# Nanobody design against the molybdopterin synthase sulfur carrier subunit

The target is the bacterial molybdopterin synthase sulfur carrier subunit, a small protein that supplies sulfur for molybdenum cofactor synthesis. The binder is a nanobody. Its structures and binding effects are all computed from models, and none has been tested in the laboratory.

Target sequence: MGIKVLLFAGLRDAAGGDSIELQTAVATVAELRTALRVEFPELATQVFKVAVDHCYAADGQALATGCEIALIPPVSGG

Starting design: EVQLVESGGGVVQPGGSLRLSCVASRITVSDTAMAWYRQTPGNQRDWLATIYKDGRLSYADSVKGRFTVSRDNAKNTVYLQMNSLRPEDTALYYCRDGDDSYWGQGTLVTVSS

Predicted complex (target, then binder):
Amino acid sequence: MGIKVLLFAGLRDAAGGDSIELQTAVATVAELRTALRVEFPELATQVFKVAVDHCYAADGQALATGCEIALIPPVSGG
Amino acid sequence: EVQLVESGGGVVQPGGSLRLSCVASRITVSDTAMAWYRQTPGNQRDWLATIYKDGRLSYADSVKGRFTVSRDNAKNTVYLQMNSLRPEDTALYYCRDGDDSYWGQGTLVTVSS
Repeated sequence: MGIKVLLFAGLRDAAGGDSIELQTAVATVAELRTALRVEFPELATQVFKVAVDHCYAADGQALATGCEIALIPPVSGG
Repeated sequence: EVQLVESGGGVVQPGGSLRLSCVASRITVSDTAMAWYRQTPGNQRDWLATIYKDGRLSYADSVKGRFTVSRDNAKNTVYLQMNSLRPEDTALYYCRDGDDSYWGQGTLVTVSS
């Protein structure tokens, strides 16, 4: 069972698609970031914010079952 | 500098087993997520399994039930136990630190009659 993560802009190019599926159960955004780095090493060098249910989320924020997760790269670069 | 040294690869028949080892230096395997990957020629490295700092385990669907990741903190070593090996498991196998950019040289597993 996996967690779908939506990708935008250059992250799509880095991962080769519009979304990825994370195989690790994660409880917080920080855990999500670790699982992303491990399962998708092509994302490890990318800079992005995490959005949960269309709102930017801090690393300590808990993740509810069934939430929508998106990775949003910086608008102006870098 | 951080080094990760994989070993334990070899030639086995289908249905056989191997245990791979990943010995780390300059990092502590219990302080980070450690993961295993494999690569066939012309393809990207595929993630296989992770052991997290807190001991949680995660596996790719392709290896669930056949592969087991573990670690021995006293030896600063992570293992991949591979059972019921198939020809499609033939690959170069790597371990990796989850904070990281450090790839080792890998260890070759060949599953062939």

Numbering is sequential along each chain, not an antibody scheme.

The starting design sits on a target surface made of the loop Gln23 to Ala27, the helical stretch from Glu31 to Glu39, and the neighbouring Phe40 and Pro41. The binder's CDR2 covers the loop: Tyr52 and Ser58 hydrogen-bond to target Thr24, and Arg56 forms a salt bridge with target Glu31. CDR3 reaches target Arg37 through a backbone hydrogen bond from Gly98 and a salt bridge from Asp99. Framework residues Tyr37, Trp47 and Trp103 complete the contact around target Val38, Glu39 and Pro41. This design is the first template. A variant replaces it only if its predicted binding is better.

## 1. Asp54Ser

When Asp54Ser is introduced into the template, predicted binding to the target declines by a large margin, and the template stays as it is. Position 54 is in CDR2. Asp54 has no steady contact with the target, and the model finds no reliable placement for the serine variant. The mutation trades a negative charge for a small polar group, but the contacts do not explain why that should cost so much.

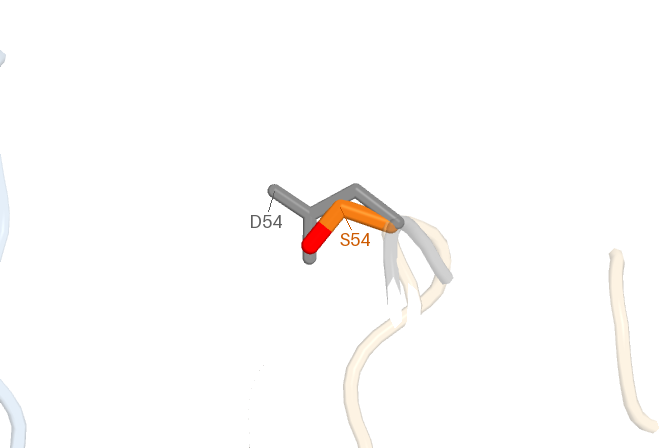
Close-up of Asp54Ser laid onto the earlier design's pose, with the old side chain in gray and the new one in orange; no target residue, which would be blue, is close enough to be drawn. Throughout, dashed lines are the polar contacts of just the one model drawn; only those that persist from model to model count as bonds in the text.

## 2. Asp99Gln

Under the Asp99Gln variant, interaction with the target is predicted to be strongly disfavoured, so Asp99 is kept. This CDR3 residue forms a salt bridge with target Arg37. Glutamine is polar but uncharged, so it cannot replace that salt bridge, which probably contributes to the loss. The variant has no dependable modelled pose.

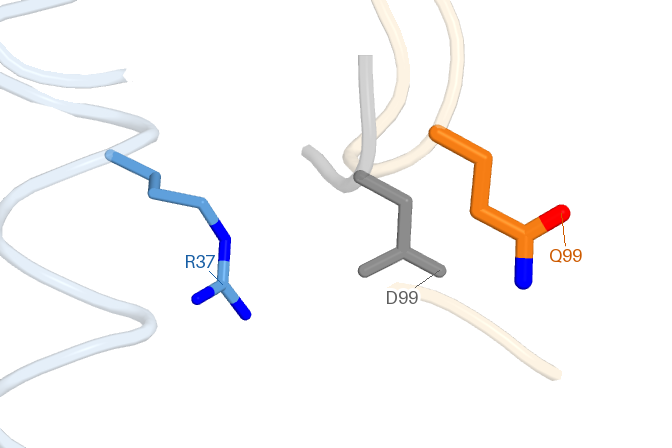
Close-up of Asp99Gln laid onto the earlier design's pose, with target Arg37.

## 3. Arg96Trp

Predicted affinity annotation (Arg96Trp): large decline from the template, which is retained. Arg96, in CDR3, makes only marginal contact with target Arg37, Pro41 and Ala44. Tryptophan offers a broad aromatic surface instead of a positive charge, yet the model does not place the variant with confidence. Losing such slight contacts does not account for the size of the drop.

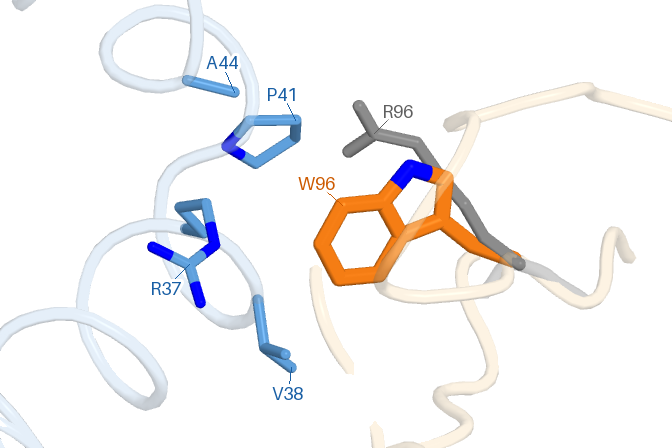
Close-up of Arg96Trp laid onto the earlier design's pose, with target Arg37, Val38, Pro41 and Ala44.

## 4. Leu57Ile/Asp99Glu/Asp100Gly

Leu57Ile/Asp99Glu/Asp100Gly in the binder is expected to lower affinity for the target, and none of the three mutations is carried forward. Leu57 is in CDR2 and Asp100 in CDR3, and neither has a steady target contact in the template. Asp99 holds the salt bridge to target Arg37. Glutamate keeps the negative charge but is longer, which may fit less well opposite Arg37. With no trustworthy pose and three simultaneous changes, the cause stays open.

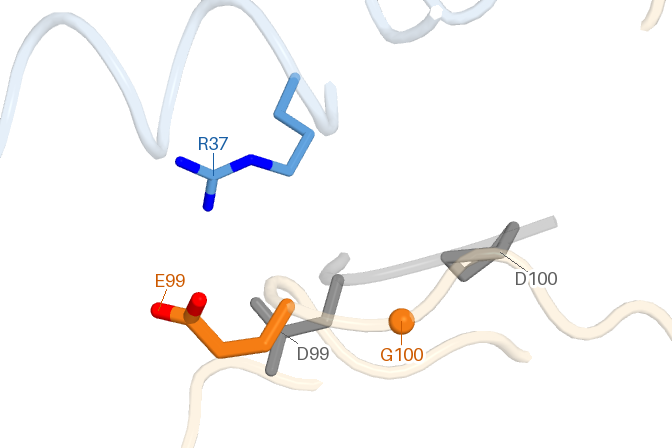
Close-up of Asp99Glu and Asp100Gly, with target Arg37.

## 5. Gly98Gln

When Gly98Gln is introduced into the template, binding is predicted to fall sharply, and Gly98 remains. This CDR3 glycine uses its backbone, not a side chain, to hydrogen-bond to target Arg37. Glutamine also has a backbone, so the likelier problem is the bulk it adds where glycine has none. The model cannot settle the variant on the target.

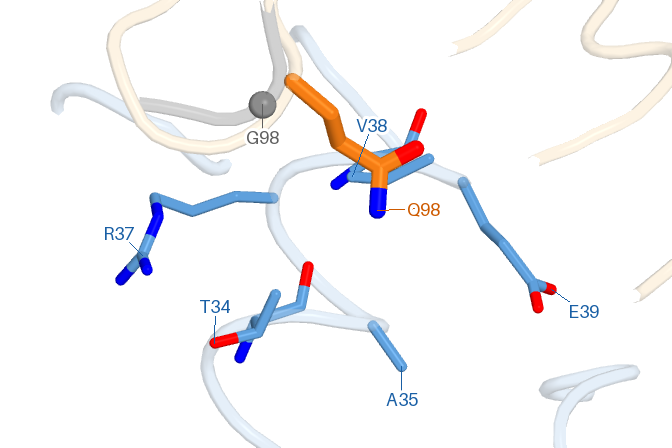
Close-up of Gly98Gln laid onto the earlier design's pose, with target Thr34, Ala35, Arg37, Val38 and Glu39.

## 6. Lys53Glu/Ser58Gly/Tyr59His

Under the Lys53Glu/Ser58Gly/Tyr59His variant, interaction with the target is predicted to be essentially unaffected, and the template is not replaced. All three positions are in CDR2. Ser58 gives up its hydrogen bonds to target Thr24 and to the backbone of target Gln23, since glycine has no side chain to make them. Tyr52 also loses its hydrogen bond to Thr24. Glu53 and His59 gain no steady contact. Those polar contacts may therefore be worth little here, unless something the contacts do not show offsets their loss.

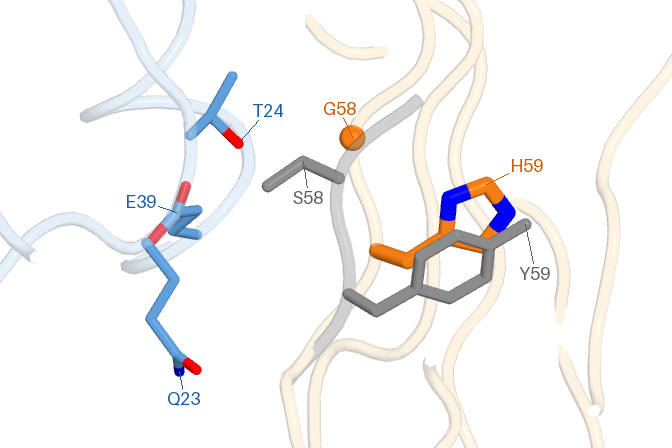
Close-up of Ser58Gly and Tyr59His, with target Gln23, Thr24 and Glu39.

## 7. Tyr52Phe/Ser58Arg/Gly98Thr

Predicted affinity annotation (Tyr52Phe/Ser58Arg/Gly98Thr): large decline from the template, which stands. In the template, CDR2 residue Tyr52 packs against target Thr24, Thr34 and Ala35 and hydrogen-bonds to Thr24. Phenylalanine keeps the ring but not the hydroxyl. Ser58 contacts Gln23 and Thr24, and Gly98 contacts Arg37 through its backbone. The variant lacks a convincing pose. Added bulk at 58 and 98 is a plausible cause, but the three mutations cannot be separated.

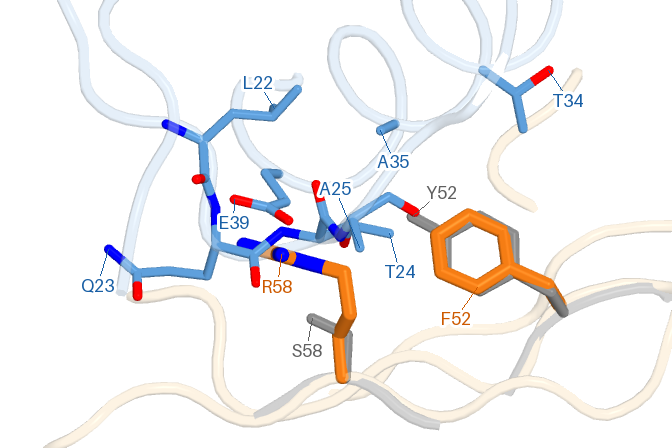
Close-up of Ser58Arg and Tyr52Phe laid onto the earlier design's pose, with target residues including Gln23, Thr24, Thr34 and Ala35.

## 8. Thr50Ile/Arg96His/Gly98Ala

Thr50Ile/Arg96His/Gly98Ala in the binder is expected to lower affinity for the target substantially, so all three mutations are dropped. Thr50, in CDR2, packs against target Val38. In CDR3, Arg96 has only marginal contacts, while Gly98 makes its backbone hydrogen bond to target Arg37. Isoleucine is greasier than threonine and might seem suited to Val38, but no firm pose emerges to show it there. Even the small methyl group of Ala98 may be unwelcome, though this combination cannot prove it.

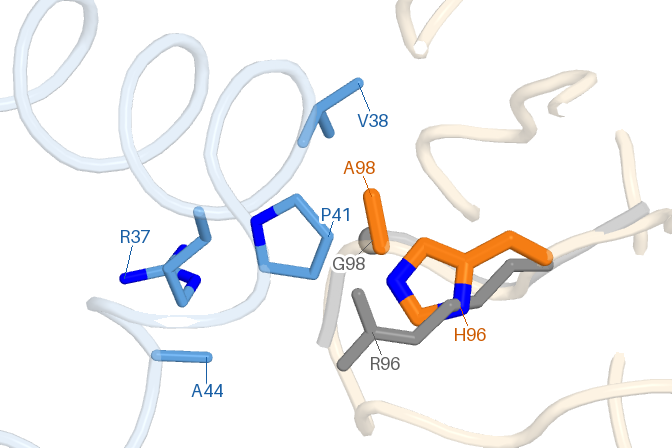
Close-up of Arg96His and Gly98Ala laid onto the earlier design's pose, with target Arg37, Val38, Pro41 and Ala44.

## 9. Gly98Tyr

When Gly98Tyr is introduced into the template, predicted binding again drops by a large margin, and glycine is kept. The template's contact here is the backbone hydrogen bond to target Arg37. Tyrosine puts a large aromatic ring at a position that has no side chain, and the model loses confidence in the placement. As with Gly98Gln, steric bulk is the simplest inference.

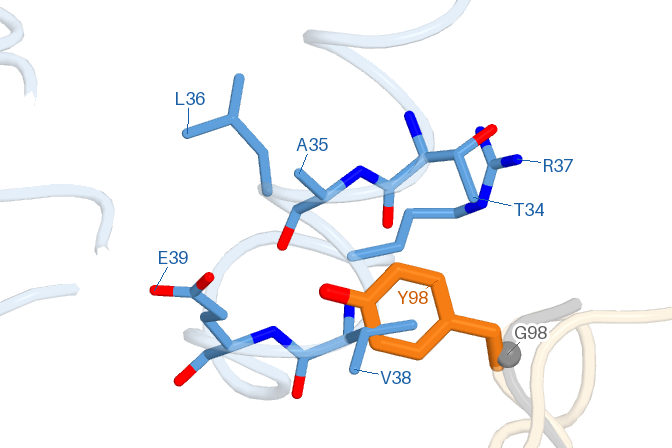
Close-up of Gly98Tyr laid onto the earlier design's pose, with target residues including Thr34, Ala35, Arg37, Val38 and Glu39.

## 10. Tyr52Met/Lys53Glu/Asp54Ser

Under the Tyr52Met/Lys53Glu/Asp54Ser variant, interaction with the target is predicted to be favoured, and all three CDR2 mutations enter the template. Met52 loses tyrosine's hydrogen bond to target Thr24 but still packs against Thr24, Thr34 and Ala35, and now reaches Glu31 too. Glu53 only grazes Thr34, and Ser54 has no steady contact. Nearby, Ala33 and Ala35 of the binder gain packing on target Val38, while Arg56 and Ser58 lose hydrogen bonds to the target backbone. Methionine's flexible, hydrophobic side chain may help, but no variant isolates its share.

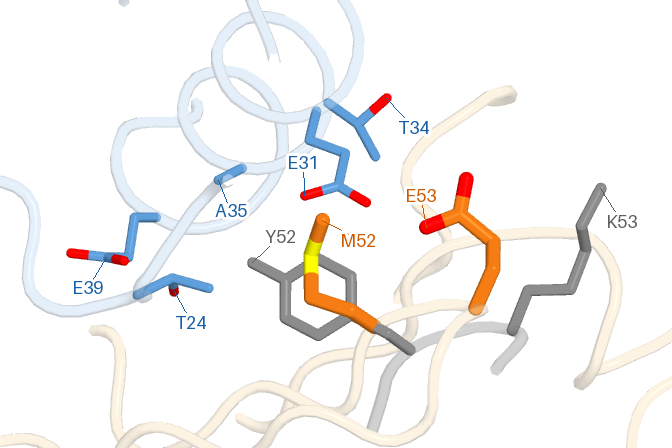
Close-up of Tyr52Met and Lys53Glu, with target Thr24, Glu31, Thr34, Ala35 and Glu39.

## 11. Ser58Gly

Predicted affinity annotation (Ser58Gly): improvement over the template, so Gly58 is carried forward. In CDR2, Ser58 packs against target Gln23 and Thr24 and hydrogen-bonds to Thr24; glycine touches both only lightly. In exchange, Thr50 packs on Thr24, and Arg56 spreads onto target Val26 and Ala27. Contacts from binder Ala33 and Ala35 to Val38, and from Tyr37 to Pro41, are lost. The smaller residue may let its neighbours settle better against the target loop.

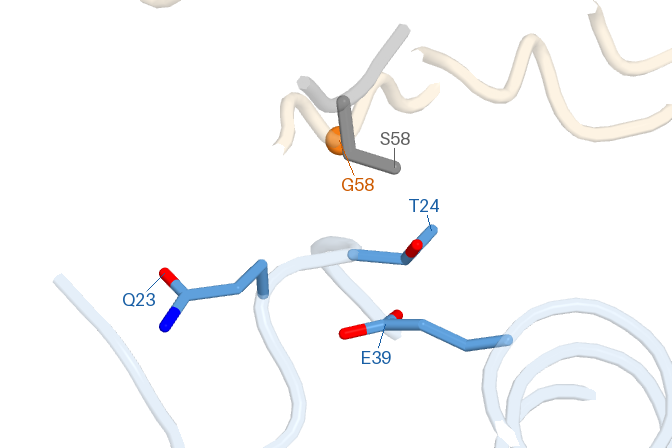
Close-up of Ser58Gly, with target Gln23, Thr24 and Glu39.

## 12. Gly58Gln

Gly58Gln in the binder is expected to lower affinity for the target by a large margin, and Gly58 stays. Gly58 lies close to target Gln23 and Thr24 while barely contacting them. Glutamine could in principle offer polar contacts to this loop, but the model gives no reliable pose in which it does. Its longer side chain is probably too large for the space.

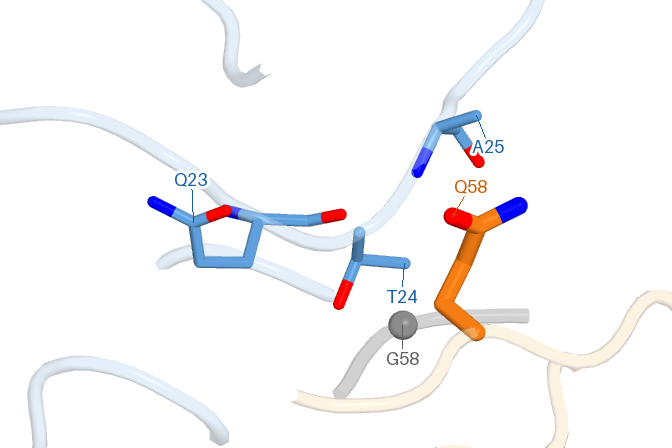
Close-up of Gly58Gln, with target Gln23, Thr24 and Ala25.

## 13. Met52Tyr/Ser54Asn/Gly58Ser

When Met52Tyr/Ser54Asn/Gly58Ser is introduced into the template, binding is predicted to decline greatly, and the template keeps its CDR2. Tyr52 and Ser58 both hydrogen-bond to target Thr24, and Tyr37 packs on Pro41 again. Against that, Met52's packing on Glu31 disappears, as does the hydrogen bond Ser54 makes to Glu31 in the template, and Arg56 loses packing on Ala25 and Val26. More hydrogen bonds to Thr24 evidently do not guarantee a better prediction. Which mutation costs most is unresolved.

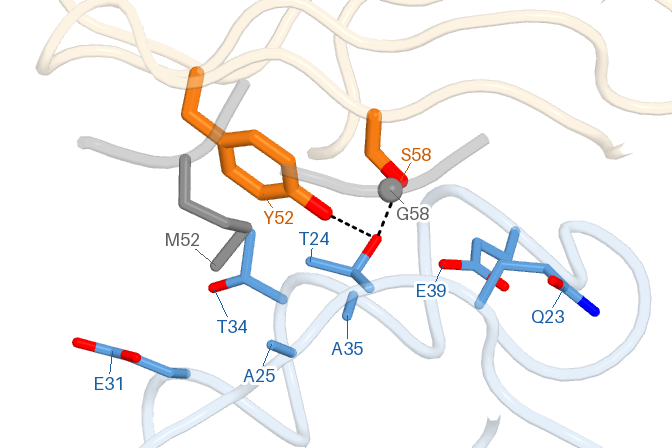
Close-up of Met52Tyr and Gly58Ser, with target residues including Gln23, Thr24, Glu31, Thr34 and Ala35.

## 14. Ser54Arg/Arg56Ala/Gly98Asn

Under the Ser54Arg/Arg56Ala/Gly98Asn variant, interaction with the target is predicted to be strongly disfavoured, and no mutation is kept. In the template, Arg56 packs along target Ala25, Val26 and Ala27 and forms a salt bridge with Glu31. Ser54 hydrogen-bonds to Glu31, and Gly98 keeps its backbone bond to Arg37. Alanine is too short and uncharged to do Arg56's work, a likely contributor to the loss. The variant has no well-defined pose, and the other two changes may also matter.

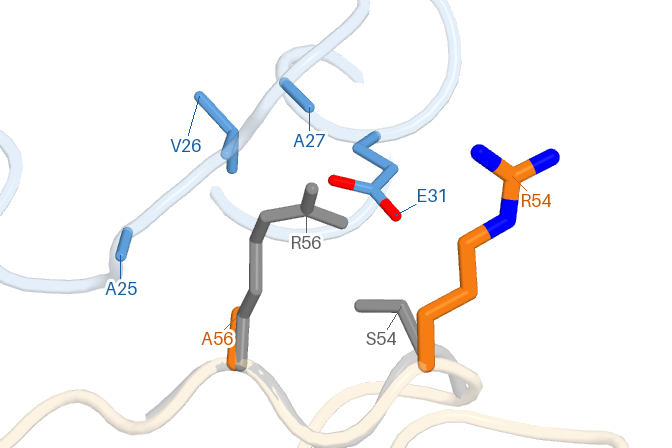
Close-up of Arg56Ala and Ser54Arg laid onto the earlier design's pose, with target Ala25, Val26, Ala27 and Glu31.

## 15. Thr50Asn/Arg56Met/Asp99Glu

Predicted affinity annotation (Thr50Asn/Arg56Met/Asp99Glu): large decline from the template, which is unchanged. Asn50 adds a hydrogen bond to target Thr24 and packing on Val38. Met56 preserves the packing on Ala25, Val26 and Ala27 but, being uncharged, loses the salt bridge with Glu31. In CDR3, Glu99 merely brushes Arg37 where Asp99 forms a salt bridge. The lost charge pairing probably outweighs the gains at position 50, though the shares of Met56 and Glu99 are not separated.

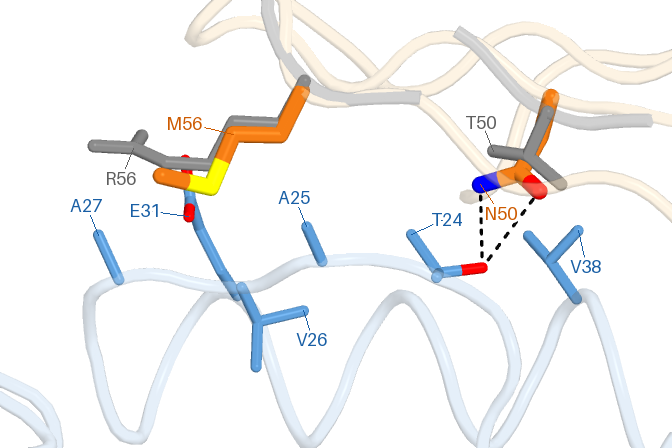
Close-up of Arg56Met and Thr50Asn, with target residues including Thr24, Ala25, Val26, Ala27 and Glu31.

## 16. Arg96Trp

Arg96Trp in the binder is expected to raise affinity for the target, and Trp96 joins the template. In this template, Arg96 has no steady contact. Tryptophan packs on target Val38 and Pro41, and binder residues Ala33 and Tyr37 regain contact with Val38 and Pro41 respectively. Arg56 loses its packing on Ala27, and Lys64 loses a hydrogen bond to Gln23. A large aromatic side chain suits this hydrophobic patch. The same mutation is strongly disfavoured in the starting design, so its effect seems to depend on the altered CDR2, for reasons the contacts do not reveal.

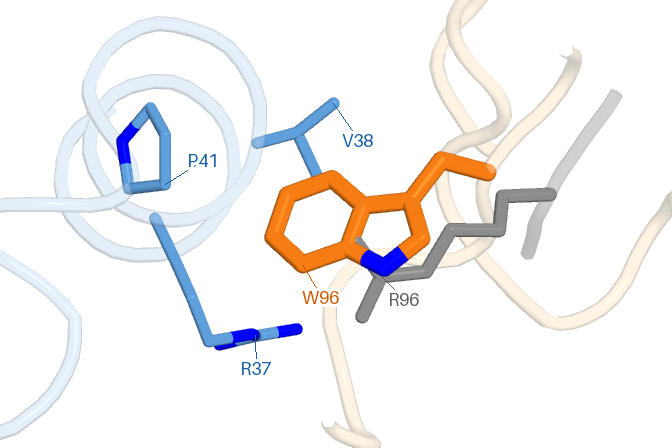
Close-up of Arg96Trp, with target Arg37, Val38 and Pro41.

## 17. Gly58Ser/Trp96Arg/Asp99Thr

When Gly58Ser/Trp96Arg/Asp99Thr is introduced into the template, predicted binding declines by a large margin, and all three mutations are left out. Ser58 gains packing on target Thr24 and a hydrogen bond to the backbone of Ala25. Arg96 hydrogen-bonds to the backbone of Arg37 and still packs on Pro41, but loses Val38. Thr99 has no steady contact, whereas Asp99 at least touches Arg37. Replacing tryptophan's hydrophobic surface with a charged chain may hurt, but the combination does not assign the blame.

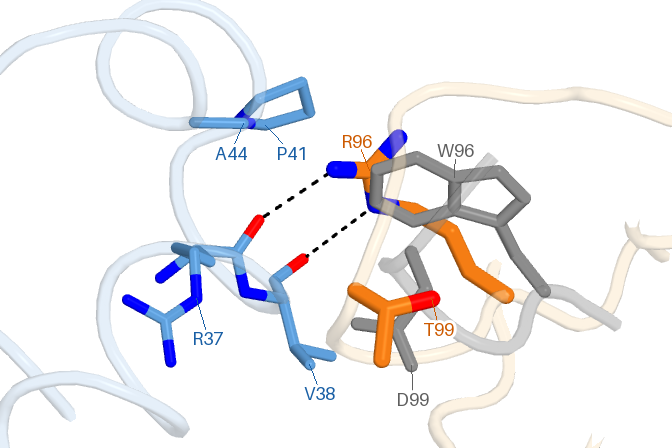
Close-up of Trp96Arg and Asp99Thr, with target Arg37, Val38, Pro41 and Ala44.

## The resulting design

The overall best is the template from variant 16. It carries Tyr52Met, Lys53Glu, Asp54Ser, Ser58Gly and Arg96Trp, and its predicted binding is far better than that of the starting design.

Final design: EVQLVESGGGVVQPGGSLRLSCVASRITVSDTAMAWYRQTPGNQRDWLATIMESGRLGYADSVKGRFTVSRDNAKNTVYLQMNSLRPEDTALYYCWDGDDSYWGQGTLVTVSS

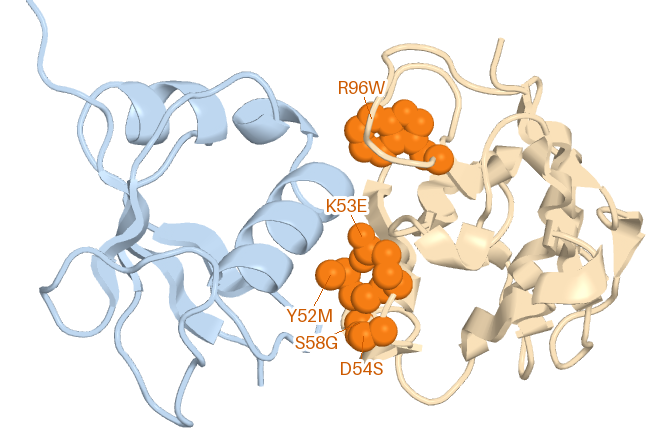
The whole final complex, with the target in pale blue, the binder in pale orange, and the side chains that differ from the start as orange spheres.

## What this target wants from a binder

The predictions favor a CDR2 that lies closely against the target's Gln23 to Ala27 loop and the helix beside it. At position 52, a flexible hydrophobic side chain such as methionine goes with better predictions, packing on target Thr24, Glu31, Thr34 and Ala35, although it was only tried alongside other changes. Position 56 favors arginine, which combines packing on the loop with a salt bridge to Glu31; both replacements fared badly, each in a combination. Position 58 favors glycine. Serine is less good when tested alone, and glutamine is much worse.

Around target Val38 and Pro41, the interface favors hydrophobic and aromatic surface. Tyr37 and Trp96 supply it, with help from Ala33 and Thr50. Tryptophan at 96 is favored only once CDR2 has been changed, so it is best judged in context.

Near target Arg37, position 98 is best left as glycine: glutamine and tyrosine each fail alone, and every combination that alters it does poorly. Position 99 favors aspartate. Losing its charge is costly in Asp99Gln, and glutamate does no better in the combinations tried, even though Asp99's contact with Arg37 is weaker in the later models.

The main things to avoid are bulk at 58 and 98, loss of the charges at 56 and 99, and chasing hydrogen bonds to Thr24 for their own sake. Ser54 can hydrogen-bond to Glu31 in the final design, but serine there was disfavoured on its own at the start, so its value remains uncertain.